The surface this minibinder covered on the chemotaxis protein CheW was a largely hydrophobic stretch of strands, bordered by loops and an acidic helix. Every structure here, and every gain, loss or tie, was computed rather than measured.

CheW sequence: MAERVTEVYSLLVPLIDARLIIPRSCVAEVIGFQTPSEMTGAPPWYIGTVPWNGKAVPLVSFEGACGQMIPPASGRTRIVILHALGTRVEGGNFALISQGFPQLVRVSSDVVRPDNSRVFPERTPIICQIRMVNETPLVPDLERLEEMIADETSISA

Starting binder: SLRRYIRRLQRLARSGIPPSSRRFQDRAYEIFRDYADELERRYPGTARARLARKLRRIADAFRRGRAEGLSLRDVFNYGLWLAFYLHLLE

Predicted starting complex, target first:
């Protein structure tokens, strides 16, 4: 089997009023919504933990991490389990709440255009917004989000 | 332009050289290092310093021949994915 790298597959993860674009290799699994075990003293965006693969995985709201209202769960709500990029997140996994099942997309330079209409504060877990045909997804700063999660996990432990 | 680094990464990805090989790792290190250097040169003292640090962290994984949380193949894929978006911030 070839070890080549020729194209980048991503998932479009639906949020309430936006879509995130995340590398497919970072997504471990999409599961149905489960009521999380709450963590005492955590900020609202750090919702709690959910059981997955024999461990308690941190569940966070991306909207909440950006300082926005956290949407209520609905019948379309899903949990997207991610592989952490670094070692700061205990156990190596965390999860995002999504408002629907993620869509697989192929990413290349000829399908992605700049969207310079918005500027994001440095501490916000967003790198940029891009334009793809009829969508303007957000590119999340996954390393920043992992840092935020790890900081809260260590405080509450 | 910064597009040249994307082309260099794509050329490496299509070269047939395995990501596990020292040759691939040396080439990947050089490309991500050069990209980070150019980004810092163009945008000294800006929010772009955060992005250059991401590229340097990736380059360091290839220089060391190992990564912290993902395989080197997955680190390369993340770096290329990131590069597609970073040049759009020009």
């Amino acid at each position: 089997m070839a070890e080549r790298v020729t194209e980048v597959y991503s998932l479009l993860v639906p949020l309430i009023d936006a879509r995130l674009i995340i590398p497919r290799s970072c997504v471990a699994e999409v599961i149905g919504f489960q009521t999380p075990s709450e963590m005492t003293g955590a900020p609202p965006w750090y919702i709690g933990t959910v059981p997955w693969n024999g461990k308690a995985v941190p569940l966070v709201s991306f909207e909440g991490a950006c300082g926005q209202m956290i949407p209520p769960a609905s019948g379309r709500t899903r949990i997207v389990i991610l592989h952490a990029l670094g070692t700061r997140v205990e156990g190596g996994n965390f999860a995002l709440i999504s408002q629907g099942f993620p869509q697989l997309v192929r990413v290349s330079s000829d399908v992605v255009r700049p969207d310079n209409s918005r500027v994001f504060p440095e501490r916000t877990p967003i790198i940029c917004q891009i334009r793809m045909v009829n969508e303007t997804p957000l590119v999340p700063d996954l390393e920043r989000l992992e840092e935020m999660i790890a900081d809260e996990t260590s405080i509450s432990a | 332009s910064l597009r040249r680094y994307i082309r260099r990464l794509q050329r490496l990805a299509r070269s047939g050289i395995p990501p596990s090989s020292r040759r691939f790792q040396d080439r990947a290190y050089e490309i991500f290092r050069d990209y980070a250097d150019e980004l810092e040169r163009r945008y000294p003292g800006t929010a772009r310093a955060r992005l250059a640090r991401k590229l340097r962290r990736i380059a360091d994984a290839f220089r060391r021949g190992r990564a912290e949380g993902l395989s080197l193949r997955d680190v390369f894929n993340y770096g290329l994915w990131l590069a597609f978006y970073l040049h759009l911030l020009e």

Binder helix 4 laid Y78, W81, F84 and Y85 against that surface, while helix 3 faced the acidic edge. Each variant was made from, and compared with, the incumbent, meaning the best design so far.

For R14L/W81Y, the model expected binding to fall. Tryptophan had hydrogen-bonded to target S10 and packed on V8, I21, I22, P23 and V139. The smaller tyrosine kept P23 and V139 and bonded to the I21 backbone. Leucine also lost arginine's contact with target T6, so either mutation could have been responsible.

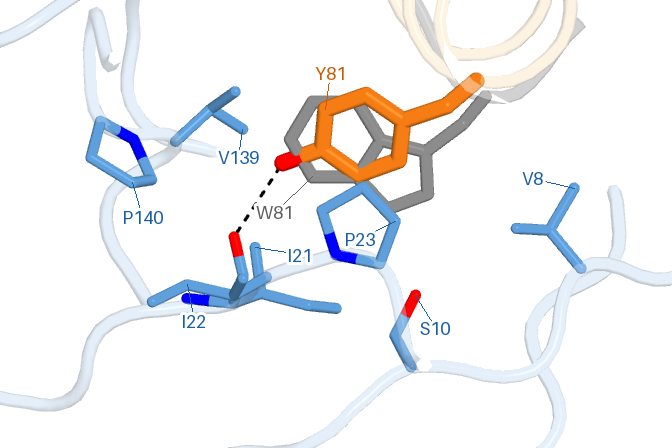
W81Y, with the old side chain gray, the new one orange, and target residues including S10, I21 and V139 blue. Here and below, any dashes link polar atoms that lie close in one sampled model; the discussion ignores those that don't recur across predictions.

Against the incumbent, E68P/Y85F won on predicted affinity and was carried forward. Without the hydroxyl, the ring at 85 reached target I21 and V107 as well as I130 and V139, plausibly a better match for these nonpolar neighbors. The loop proline added target G86 to the existing T87 contact and may have shared the credit.

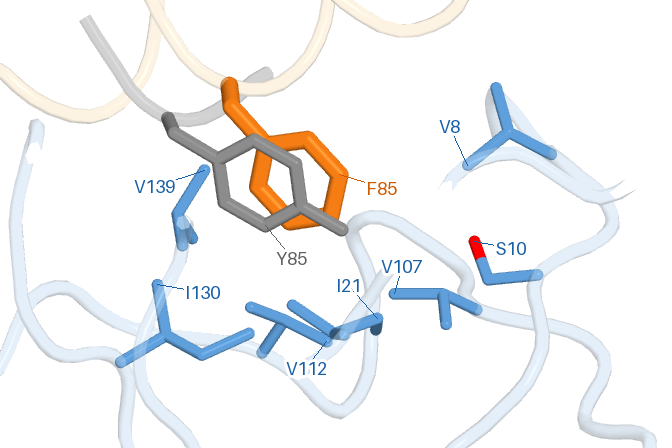
Y85F among target I21, V107, I130 and V139.

Computed binding for R14Q/R50A/L70H/L86V was about unaltered, so the incumbent stayed. Glutamine removed a positive charge near target R4, but alanine gave up a salt bridge to target E122. Histidine traded packing on target H83 for hydrogen bonds to the A84 and L85 backbone, and binder position 86 had no lasting contact either way. Gains and losses may have canceled.

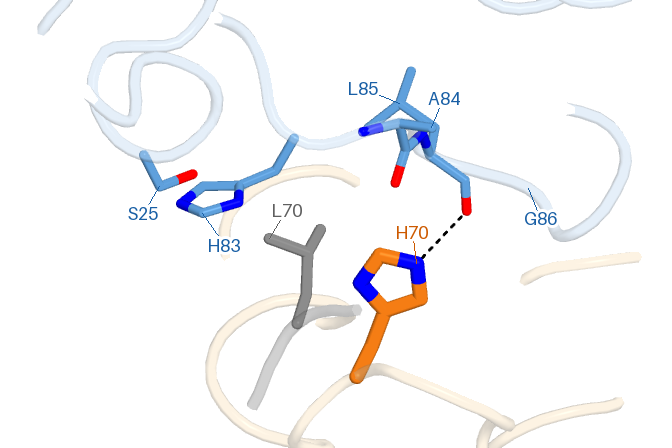
L70H beside target H83, A84 and L85.

In the F85V variant, predicted recognition of the target was poorer. Valine kept target V139 but lost I21, V107 and I130, which suggests that being hydrophobic was not enough to replace the ring.

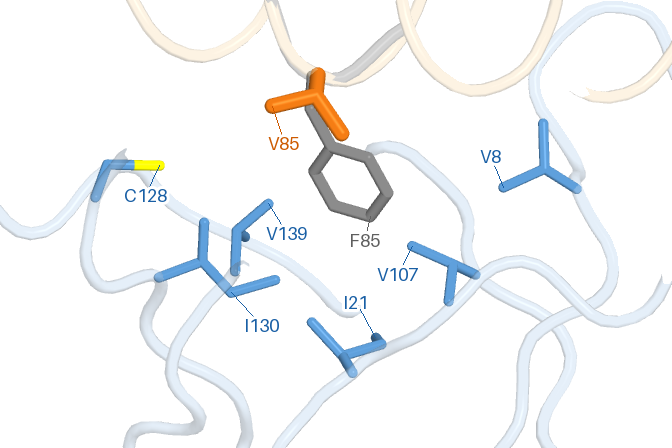
F85V with target I21, V107, I130 and V139.

For W81M/L88I, the model expected binding to fall sharply. The variant could not be placed reliably, leaving its contacts unknown. Methionine lacks both tryptophan's broad ring and the NH available to target S10, making it the likelier culprit, although the change at 88, previously against target V112, was not tested separately.

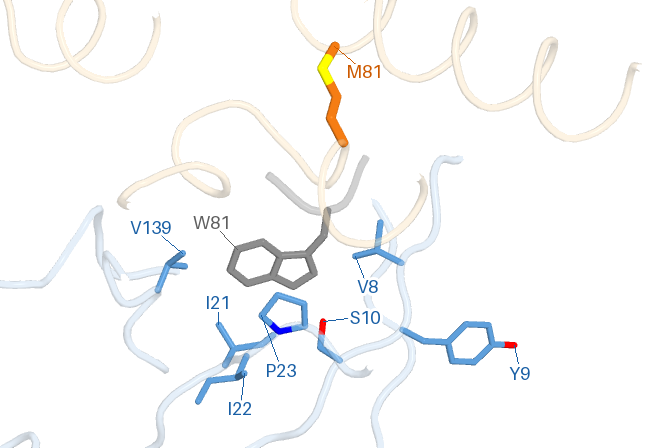
W81M laid onto the earlier design's pose, near target V8, S10 and P23.

F85A/L88P lost to the incumbent on predicted affinity. Alanine only grazed the hydrophobic patch that phenylalanine had covered. Proline touched target R113 and P114 in addition to V112, but it cannot donate a backbone hydrogen bond and may have distorted the end of helix 4.

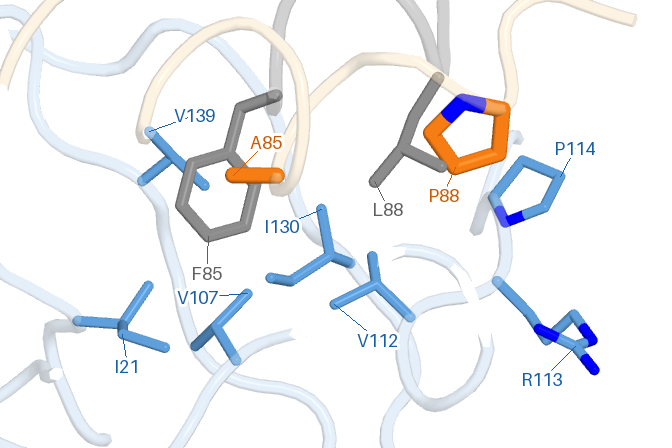
F85A/L88P with target V107, V112, P114 and I130.

N77L/W81Y left computed binding about where it was and was not kept. Tyrosine again exchanged the hydrogen bond to target S10 for one to the I21 backbone. Position 77, which had only brushed target S25, now packed on target M1 and E3, possibly compensating for the smaller ring.

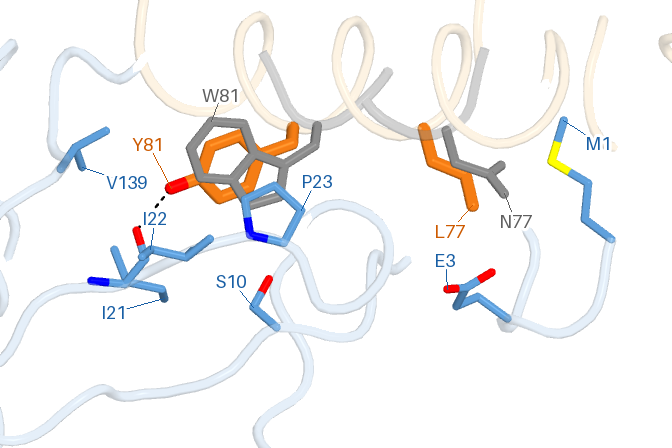
N77L/W81Y near target M1, E3, I21 and P23.

With K54N/G69L, modelled recognition was intact but no better. Asparagine replaced lysine's salt bridges to target D141 and E143 with hydrogen bonds, hinting that the charge was dispensable. The new leucine packed on target A84 and G92, while binder L88 let go of target V112.

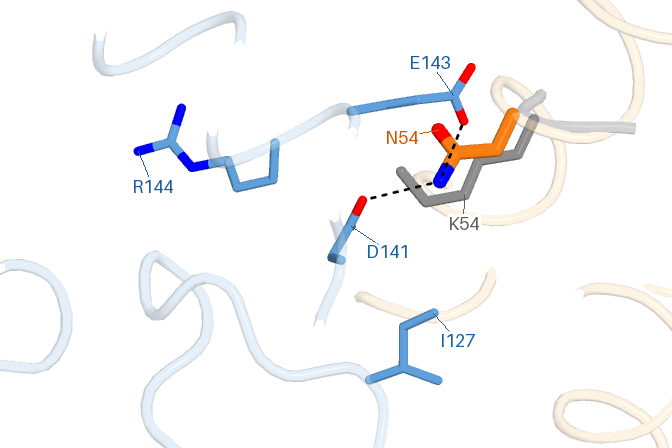
K54N facing target D141 and E143.

For K54R/P68R/Y78R/W81E, the model expected binding to drop steeply, and no dependable pose emerged. Binder Y78 had rested on target P23 and L85, and binder W81 on the hydrophobic strands. Burying charges there would probably be costly, though the variant isolated none of its mutations.

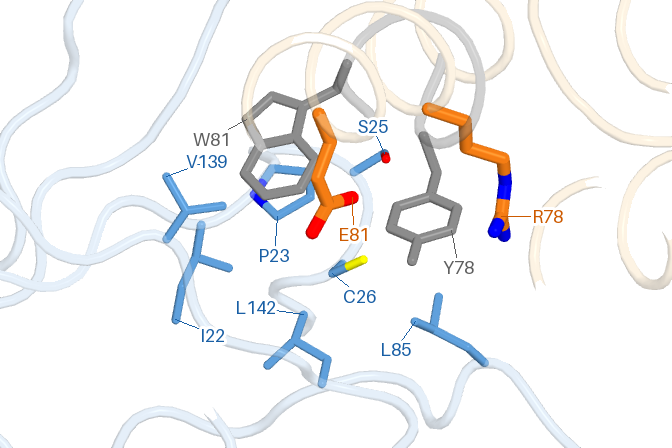
Y78R/W81E laid onto the earlier design's pose, by target P23, L85 and V139.

Against the incumbent, F84Q lost on predicted affinity. Phenylalanine had spanned target T6, V8 and V107 through S109, whereas glutamine only skimmed part of that area. A flexible polar amide presumably suited the target's valines less well.

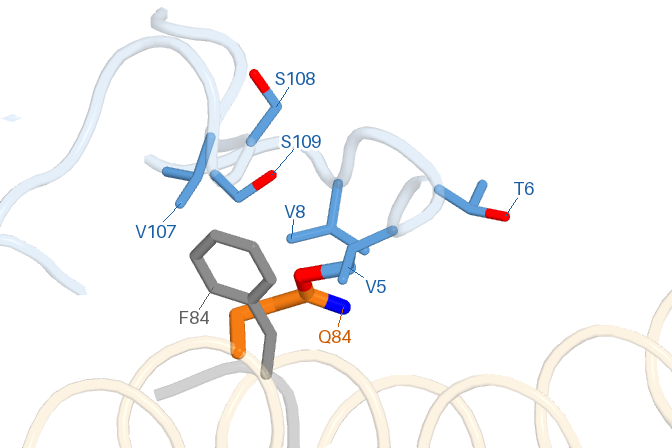
F84Q near target T6, V8 and V107.

Computed binding for F84V/F85N was essentially unchanged, and the incumbent remained. Valine packed only on target S108, and asparagine made just glancing contacts. Binder K54 and L86 picked up target I127, but the contacts do not really explain why losing both rings was tolerated.

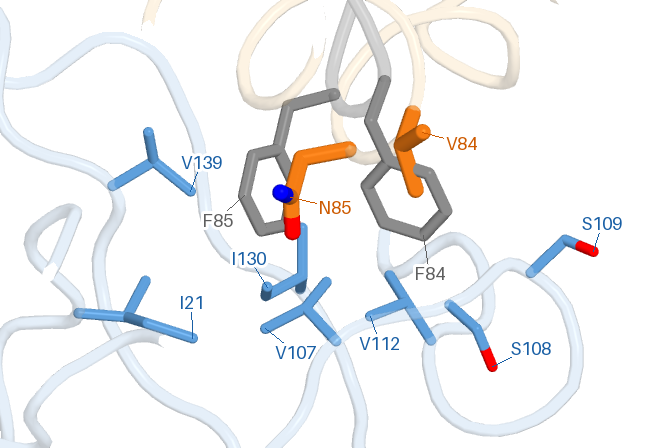
F84V/F85N with target V107, S108 and I130.

In Q10R/F32Y/K54I/F85M, predicted recognition held level, and nothing was carried forward. Position 10 moved from target T6 to V5, position 32 stayed out of contact, isoleucine gave up lysine's salt bridges, and methionine only brushed target V107 and I130. The pose shifted, and new hydrogen bonds from binder R50 to the target backbone at F120 through E122 may have offset the losses.

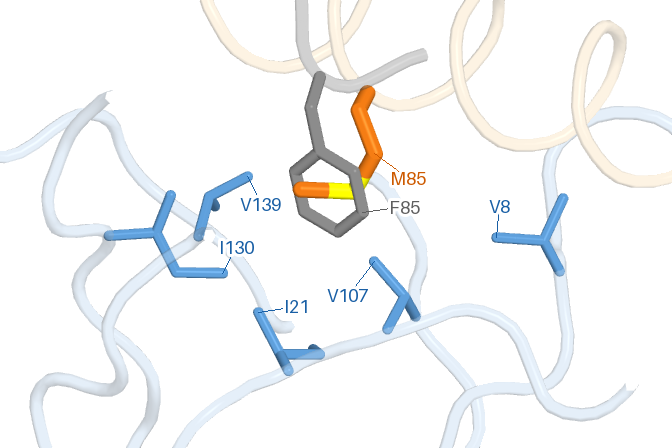
F85M near target I21, V107 and I130.

For L9I, the model expected binding to rise, and this became the incumbent. Neither side chain made steady contact with CheW, although a salt bridge appeared between binder R57 and target E147. An indirect effect through the binder's own packing is possible, but the contacts do not establish it.

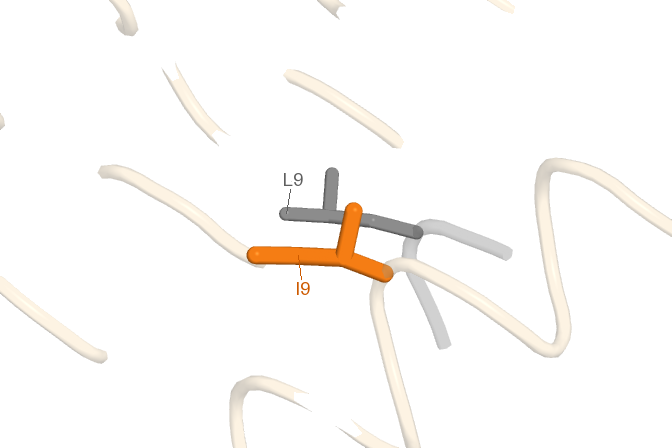
L9I, with no target residue close enough to draw.

Against the new incumbent, A13L/L82I lost heavily on predicted affinity. Alanine had packed on target V5, while the bulkier leucine merely grazed R4, and position 82 lost its faint touch on target I127. The binder shifted, separating its L80 from target V8 and its F85 from target V107. One or both new shapes may have disturbed how the helices sat.

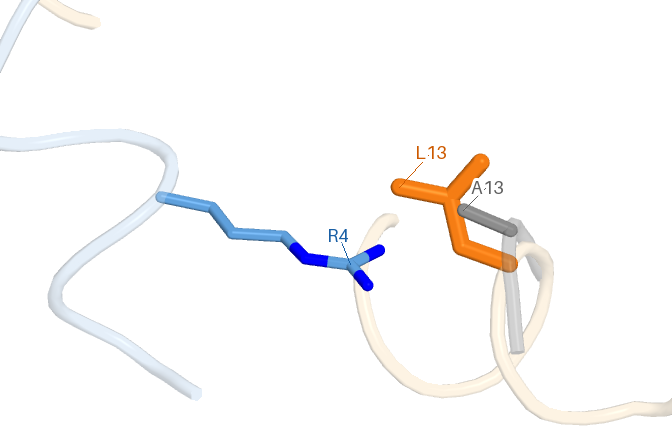
A13L near target R4, with the old binder laid onto the new pose.

Computed binding for Q10R alone was much weaker. Arginine packed on target V5 instead of T6, while binder L80 lost target V8 and binder W81 lost target I21. These modest changes hardly explain so large a drop, especially as the mutation had been tolerated in combination.

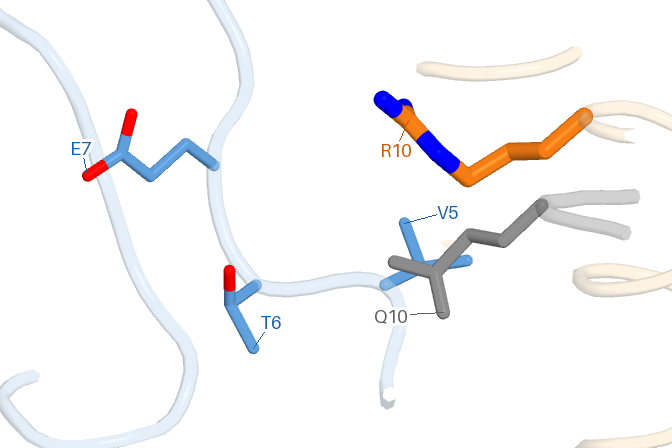
Q10R beside target V5, T6 and E7.

With Q10R/L70M, modelled recognition was intact, though the incumbent stayed. In a shifted pose, arginine formed a salt bridge with target E3, and methionine extended leucine's contact with target H83 to C26 and L85. Comparison with Q10R alone suggests that L70M made up the deficit, perhaps through its longer reach.

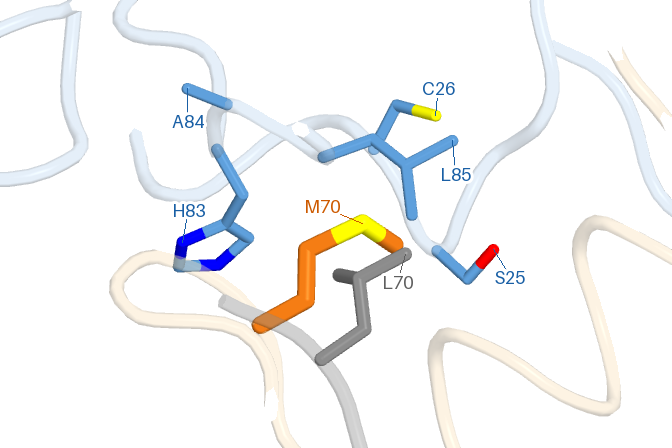
L70M among target C26, H83 and L85.

For I6L/L51A/K54I/L70M, the model expected binding to rise, and all four mutations were kept. Position 6 lost a faint contact with target S109, alanine eased off target I127, isoleucine dropped the salt bridges to target D141 and E143, and methionine added target C26. The binder resettled with its A47 on target I127 and its R57 and I58 on target L85. Added nonpolar packing may have outweighed the lost charge pairs, but no single mutation could be credited.

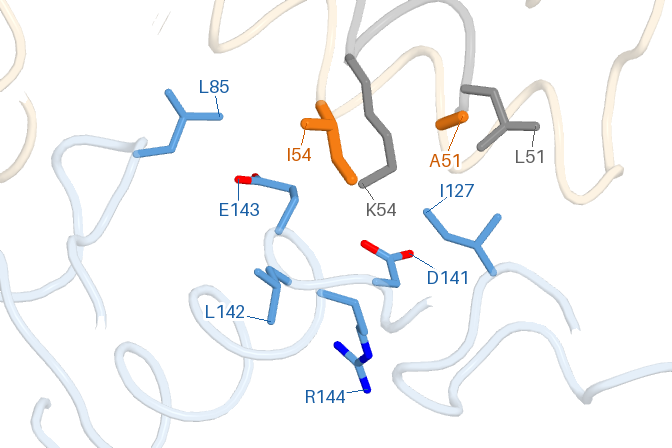
L51A/K54I near target L85, I127, D141 and E143.

Against that incumbent, R57H/M70E lost by a wide margin on predicted affinity. Histidine made a hydrogen bond to target E143 where arginine had made a salt bridge. Glutamate kept target H83 but lost C26, and binder V75 came off target L85. Both the lost charge pair and the new charge beside a nonpolar patch could have contributed.

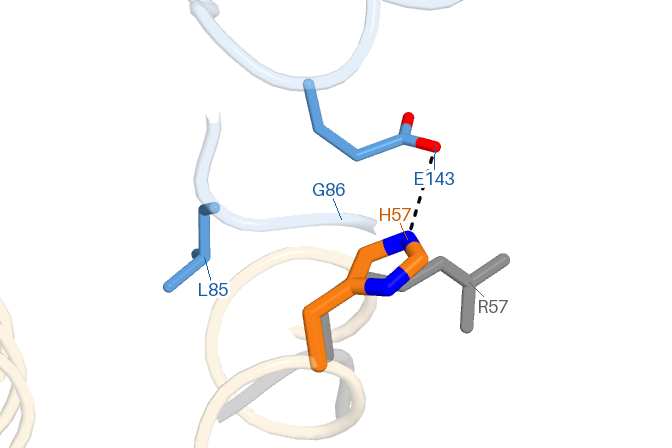
R57H beside target L85, G86 and E143.

The best design overall carried I6L/L9I/L51A/K54I/E68P/L70M/Y85F. It was predicted to bind far better than the start, with a confidently modelled interface.

Final binder: SLRRYLRRIQRLARSGIPPSSRRFQDRAYEIFRDYADELERRYPGTARARAARILRRIADAFRRGRAPGMSLRDVFNYGLWLAFFLHLLE

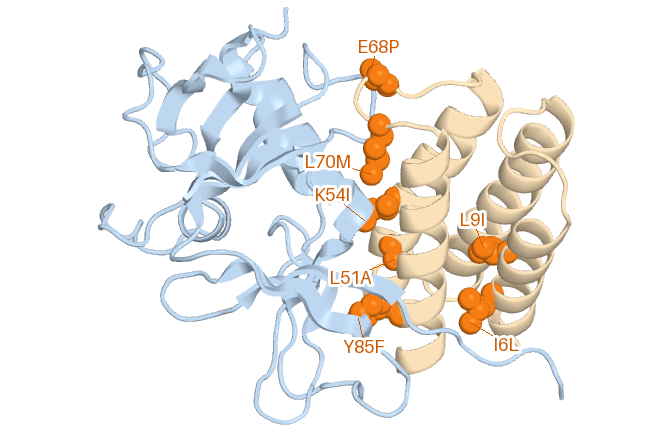
The final complex, with CheW pale blue, the binder pale orange, and side chains that differ from the start as orange spheres.

The predictions favored an aromatic face on binder helix 4: Y78 over target P23, C26 and L85, W81 on the strands with its hydrogen bond to target S10, F84 against target V8 and V107, and F85 against target I21, V107 and I130. Shrinking 85 or making 84 polar was unfavorable on its own, although some combinations tolerated such changes.

Around that core, they favored a loop with P68 on target T87 and a long nonpolar residue at 70, plus arginines at binder 53 and 57 to pair with target E147 and E143. Position 54 needed no charge, and isoleucine at 9 helped from outside the interface. The changes to avoid were Q10R alone and, on evidence from combined mutations only, charges at 70, 78 or 81, methionine at 81, histidine at 57, proline at 88 and extra bulk at 13.